Nanobody variants against the UBX domain of yeast UBX domain-containing protein 7

The starting design was a 121-residue nanobody (VHH) that sat across a strand and a helix of the UBX domain of Saccharomyces cerevisiae UBX domain-containing protein 7. All structures and rankings were predictions, with no experiment behind them.

Target sequence: LHSSKCVLQIRMTDGKTLKHEFNSSETLNDVRKWVDVNRTDGDCPYSFHRGIPRVTFKDSDELKTLETLELTPRSALLL

Starting design: QVQLVESGGGLVQAGGSLRLSCAASGFTVSNQPSGWYRQAPGKQRELVAAIGKNGKTYYADFVKGRFTISRGNAKNTVYLQMNSLSVEDTAVYYCATLLDDPELDVYILYWGQGTQVTVSS

The predicted pose of the binder on its target:
């Protein structure tokens, strides 16, 4: 285990960025729940995107941990 | 300067109720995403309840209808009403509010210092 924490910077659809520290054992769905509560750009549906490497996360990724998705110790995501 | 001060914790018997308060200063709490988190000894911090900018609320699955988050805009305060408490609810409870950090050009949660809730059987 390289890190117990995962810092995500999450660019919302209006260009503003949320920054939050998650546990690496949390899932992408846990991140979605946190984003849905803390977003300030409305409530339209979205997918998570990573720019480097370029990935669009799918429904099958939602129950995977942040460690499994290789997002630790820090990553940037887009909505 | 931004400050969040939690109060209302303490010792309570199982089945009892507590109301936590989070008094905010240095900013206006209305329409800001805010939440309550908790951390028991040896456990990871976890989201308990949150209220978003649009007023929508979220509750963790373990809450099971027992807690209610709300804002008191006149008092610049966020509340957590906790009913039907059990031993598993024992933890330090933290208030957090999303704020702009212009030096980092991000929105980040600002945290209070926490209030202890202890539920005895």
């Amino acid at each position: 285990l390289h890190s117990s924490k995962c810092v995500l910077q999450i660019r919302m659809t209006d260009g503003k960025t949320l920054k939050h520290e998650f546990n690496s054992s949390e899932t992408l769905n846990d991140v979605r729940k946190w984003v849905d509560v803390n977003r300030t750009d409305g409530d339209c549906p979205y997918s998570f995107h990573r720019g480097i490497p370029r990935v669009t996360f799918k429904d099958s990724d939602e129950l995977k941990t942040l460690e499994t998705l290789e997002l630790t110790p820090r990553s940037a995501l887009l909505l | 300067q931004v400050q969040l001060v939690e109060s209302g914790g303490g010792l309570v018997q199982a089945g009892g109720s507590l109301r936590l308060s989070c008094a905010a200063s240095g900013f206006t709490v209305s329409n800001q995403p805010s939440g309550w988190y908790r951390q028991a000894p040896g456990k990871q911090r976890e989201l308990v309840a949150a209220i978003g900018k649009n007023g929508k609320t979220y509750y963790a699955d373990f809450v099971k209808g027992r807690f209610t988050i709300s804002r008191g805009n006149a008092k610049n305060t966020v509340y957590l009403q906790m009913n039907s408490l059990s031993v598993e609810d024992t933890a330090v409870y933290y208030c957090a509010t999303l704020l702009d950090d212009p030096e980092l050009d991000v929105y980040i949660l600002y945290w209070g210092q926490g209030t202890q809730v202890t539920v005895s059987s």

Numbering is sequential along each chain and follows no antibody scheme. In CDR3, Y107 made backbone-to-backbone hydrogen bonds with target T17 and K19 and lay against K16 and L18. Binder V106 met target T17 and K19, L98 met target L18, and L109 met target W34. Around the helix, P33 of CDR1 touched target N38 and T40, while A50, K53 and Y58 of CDR2 together covered target K33, V37 and T40. Binder K56 formed a salt bridge with target D43, and framework Y37 and Q44 hydrogen-bonded to target W34 and N23, respectively. Each design was made from, and compared with, the best so far, called the baseline.

The CDR2 replacement G52V ranked far worse. Glycine had only grazed target V37, and with valine no reliable complex was predicted. The loop may need glycine's small size or backbone freedom.

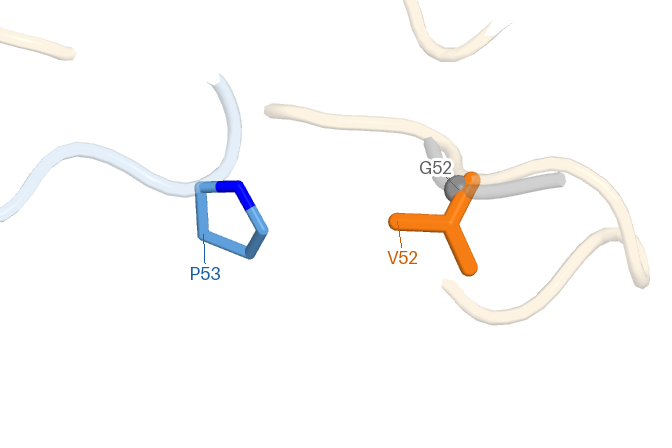
G52V near target P53, with the old binder overlaid on the new pose; the old side chain is gray, the new one orange and target residues blue. Throughout, dashed lines are the polar contacts of just the one model drawn; only those that persist from model to model count as bonds in the text.

Y107H, in CDR3, also ranked far worse. Tyrosine had rested on target K16 and L18, whereas the histidine variant could not be placed with confidence. Histidine can make the same backbone hydrogen bonds, so its smaller, more polar ring probably supported the strand pairing less well.

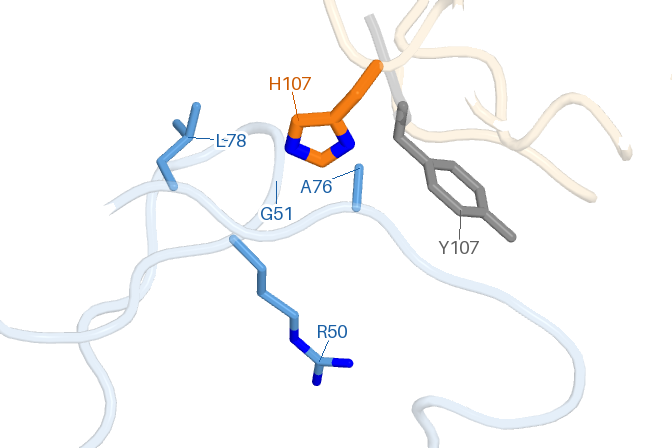
Y107H with target R50, G51, A76 and L78, the old binder overlaid on the new pose.

L109Y, further along CDR3, ranked far better and became the baseline. Leucine had touched only target W34; tyrosine fitted against H20, W34 and N38 and hydrogen-bonded to the latter two. A ring tipped with a hydroxyl seems suited to this partly aromatic, partly polar site. The framework also gained hydrogen bonds, from Y37 to target H20, from Q44 to the target S4 backbone, and from the R45 backbone to target N23. Binder P33 and Y58 lost their packing against target T40 and V37, respectively.

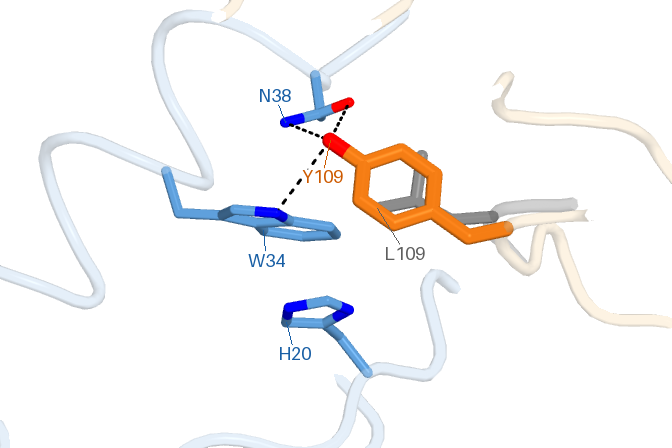
L109Y with target H20, W34 and N38.

On this baseline, K53S in CDR2 ranked far worse. The lysine now only brushed target V37, yet serine left the binder without a dependable pose. So faint a contact did not explain the result.

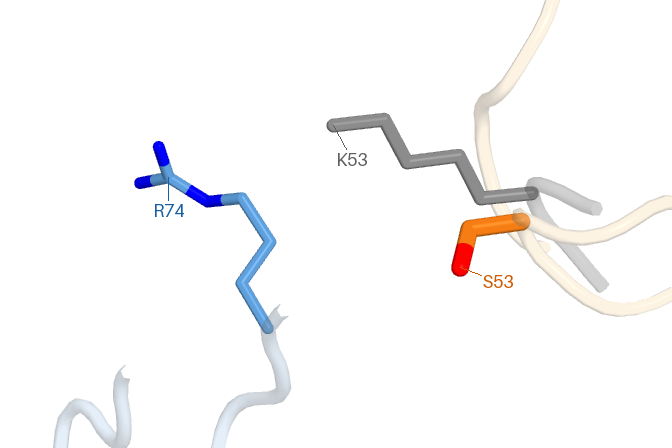
K53S with target R74, the old binder overlaid on the new pose.

A design carrying A50F in CDR2 ranked far worse. Alanine had sat against target V37, and phenylalanine gave no convincing complex, probably because there was no room for a ring against the helix.

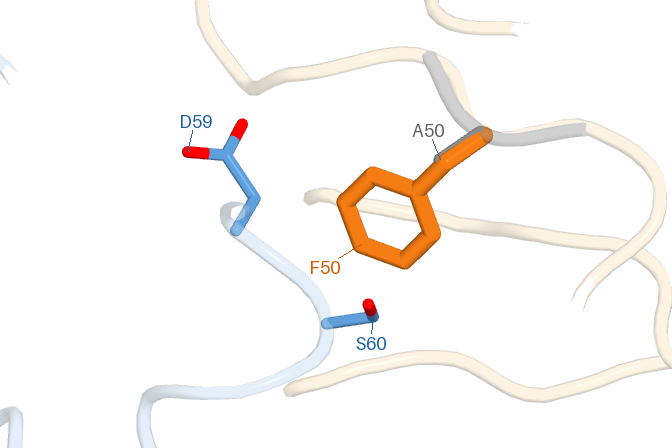
A50F with target D59 and S60, the old binder overlaid on the new pose.

K56Y+L98Y, spanning CDR2 and CDR3, ranked far worse. Binder K56 had skimmed target D36 and V37, while L98 had nestled against target L18 and N38. The new pose was uncertain. Crowding at position 98 was plausible, but neither replacement was tested alone.

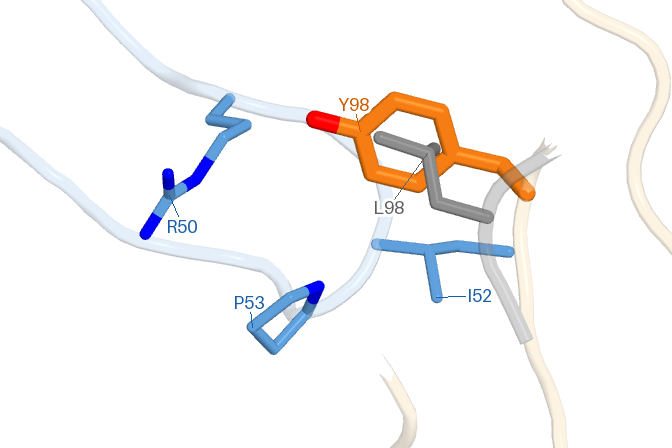
L98Y with target R50, I52 and P53, the old binder overlaid on the new pose.

Y58D+I108Y, in the same two loops, likewise ranked far worse. Binder Y58 had leaned on target K33 and I108 on target K19, and no trustworthy pose remained. Aspartate might seem a natural partner for lysine, but it offers little nonpolar surface. That loss or the added bulk at 108 could have been responsible.

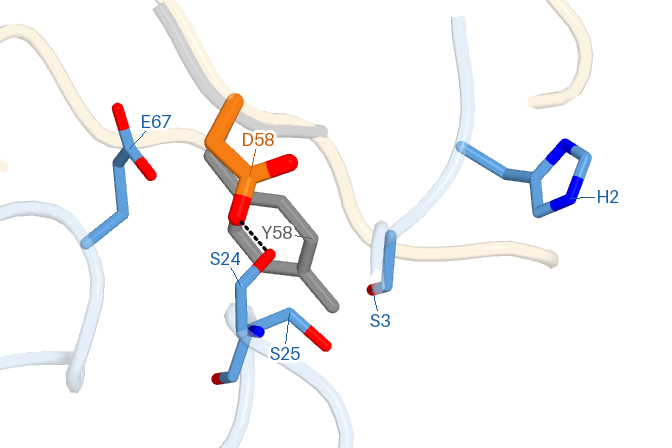
Y58D with target H2, S3, S24, S25 and E67, the old binder overlaid on the new pose.

Y58L+D105G ranked slightly better, and both replacements were carried forward. Leucine kept the contact with target K33 and added V37, a good match for an aliphatic side chain. In CDR3, D105 had scarcely reached target T17, and glycine made no lasting contact. Binder L98 lost its packing against target L18. The gain could have come from either position.

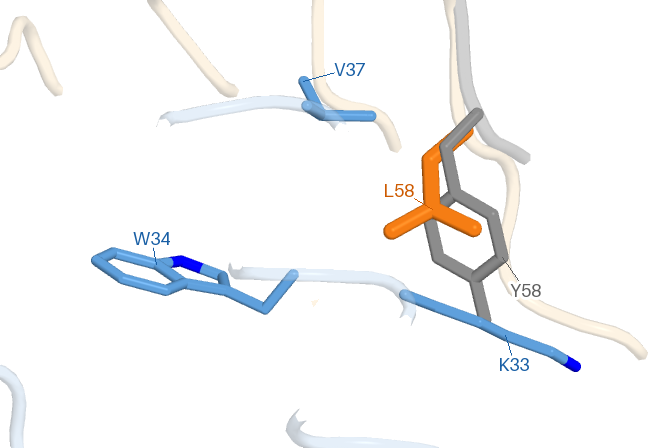
Y58L with target K33, W34 and V37.

K53S, made on the new baseline, ranked worse. Lysine had grazed target V37, and serine grazed V37 and R39. Binder P33 regained target T40, Q44 moved its hydrogen bond from target S4 to S3, and Y109 lost its hydrogen bond to target W34. These distant shifts may have mattered more than the local change.

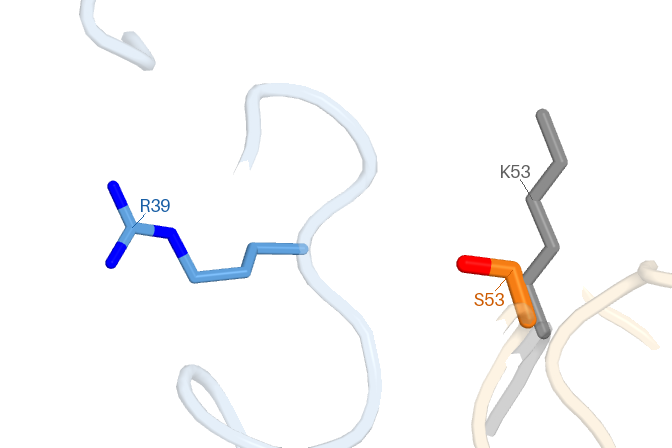
K53S with target R39.

In CDR1, P33L ranked far worse. Proline had lain against target N38, and the leucine variant had no reliable placement. The compact, rigid ring may have both shaped the loop and fitted the available space.

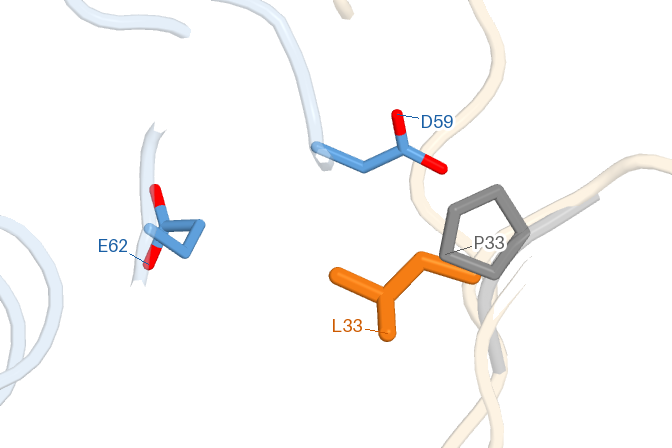
P33L with target D59 and E62, the old binder overlaid on the new pose.

The CDR3 replacement I108Q ranked slightly better and joined the baseline. Both side chains lay against target K19, while packing against target L18 passed from binder Y107 to L98. A polar amide may be more comfortable beside lysine, although no new hydrogen bond appeared.

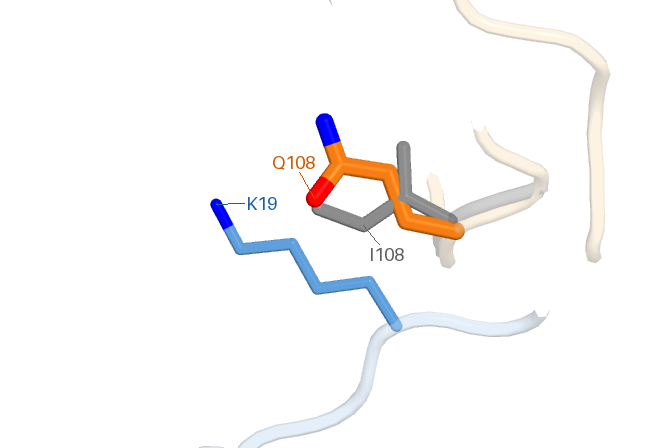
I108Q with target K19.

With Y107W the ranking was about the same, and tyrosine was retained. Tryptophan preserved the contact with target K16 and the backbone hydrogen bonds to T17 and K19. Taken with the histidine result, this suggested that either large aromatic ring could support the pairing.

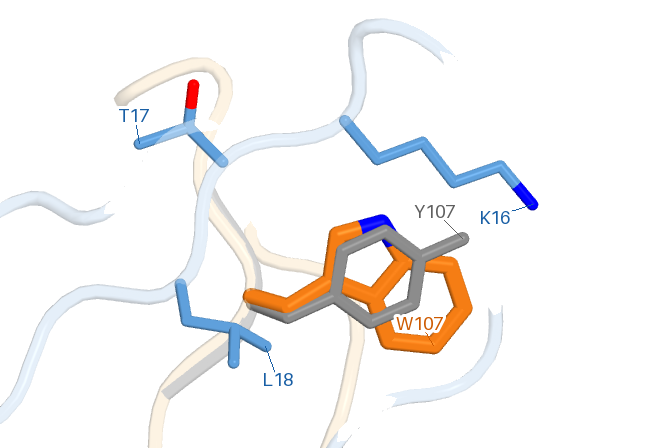
Y107W with target K16, T17 and L18.

K53S, now in the baseline containing Q108, ranked about level and was not kept. Lysine and serine each made only glancing contact with target V37. The cost of this replacement thus appeared to depend on the rest of the binder, in a way its own contacts did not explain.

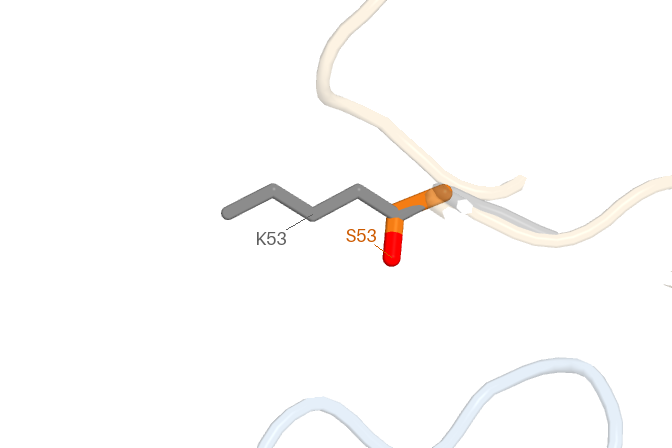
K53S, with no target residue close enough to be drawn.

K56V+Q108S ranked slightly worse. In CDR2, valine still brushed target V37 but no longer D36. In CDR3, serine kept the contact with target K19, and neighboring Y107 gained a hydrogen bond to target K16. Removing a positive charge near target D36 may have cost something, though the two effects could not be separated.

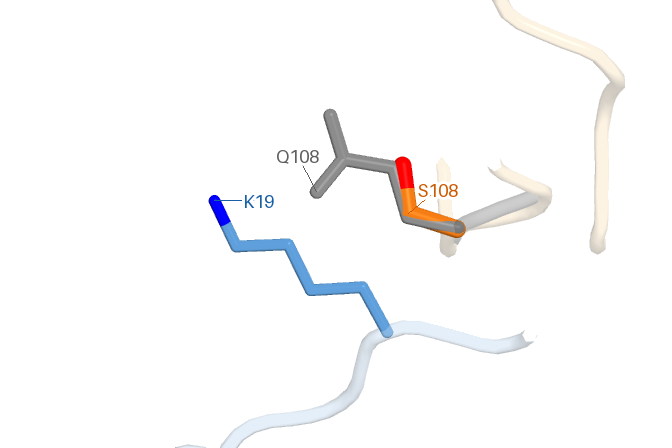
Q108S with target K19.

The combination T57V+L98W ranked far worse. T57 in CDR2 had hardly touched target V37, whereas L98 in CDR3 had fitted against target L18 and N38. No credible pose emerged. As with L98Y, a large ring may have crowded the site, but again a second replacement clouded the cause.

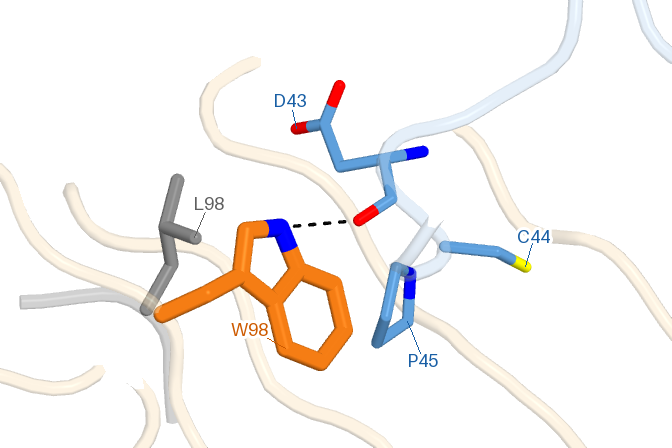
L98W with target D43, C44 and P45, the old binder overlaid on the new pose.

Y107H+Y109L, both in CDR3, ranked far worse. One tyrosine had paired with the target strand and the other had engaged target H20, W34 and N38; without them the binder could not be placed reliably. This agreed with the earlier single replacements, in which tyrosine far outranked histidine at 107 and leucine at 109.

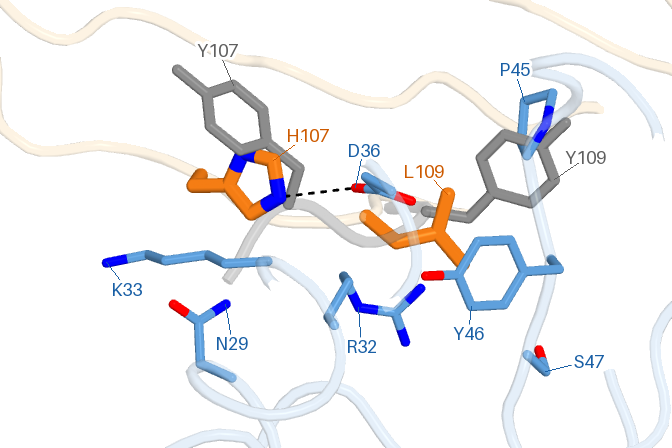
Y107H+Y109L with target N29, R32, K33, D36, P45, Y46 and S47, the old binder overlaid on the new pose.

The best design overall was Y58L+D105G+I108Q+L109Y. It ranked far better than the start and had a confidently predicted interface, with L109Y providing the largest step.

Final design: QVQLVESGGGLVQAGGSLRLSCAASGFTVSNQPSGWYRQAPGKQRELVAAIGKNGKTLYADFVKGRFTISRGNAKNTVYLQMNSLSVEDTAVYYCATLLDDPELGVYQYYWGQGTQVTVSS

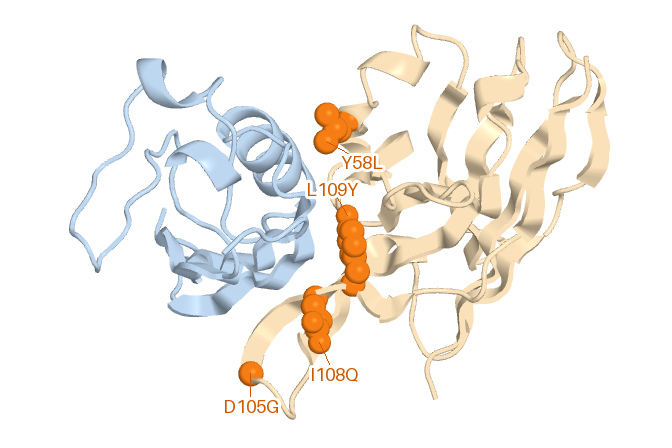
The final complex, with the target pale blue, the binder pale orange and side chains that differ from the start as orange spheres.

Against this target, the predictions favored a CDR3 that engaged both strand and helix: tyrosine at 109 against target H20, W34 and N38, and tyrosine or tryptophan at 107, its backbone paired with target T17 and K19. Binder V106 and Q108 covered target K19, with glutamine slightly preferred to isoleucine. Leucines at 58 and 98 supplied nonpolar packing, and framework Y37, Q44 and the R45 backbone supplied hydrogen bonds. The predictions also favored keeping binder P33, A50 and G52 compact, and retaining K53, which serine never bettered. They disfavored histidine at 107, leucine at 109 and, on the weaker evidence of paired replacements, aspartate at 58 and large rings at 98 or 108.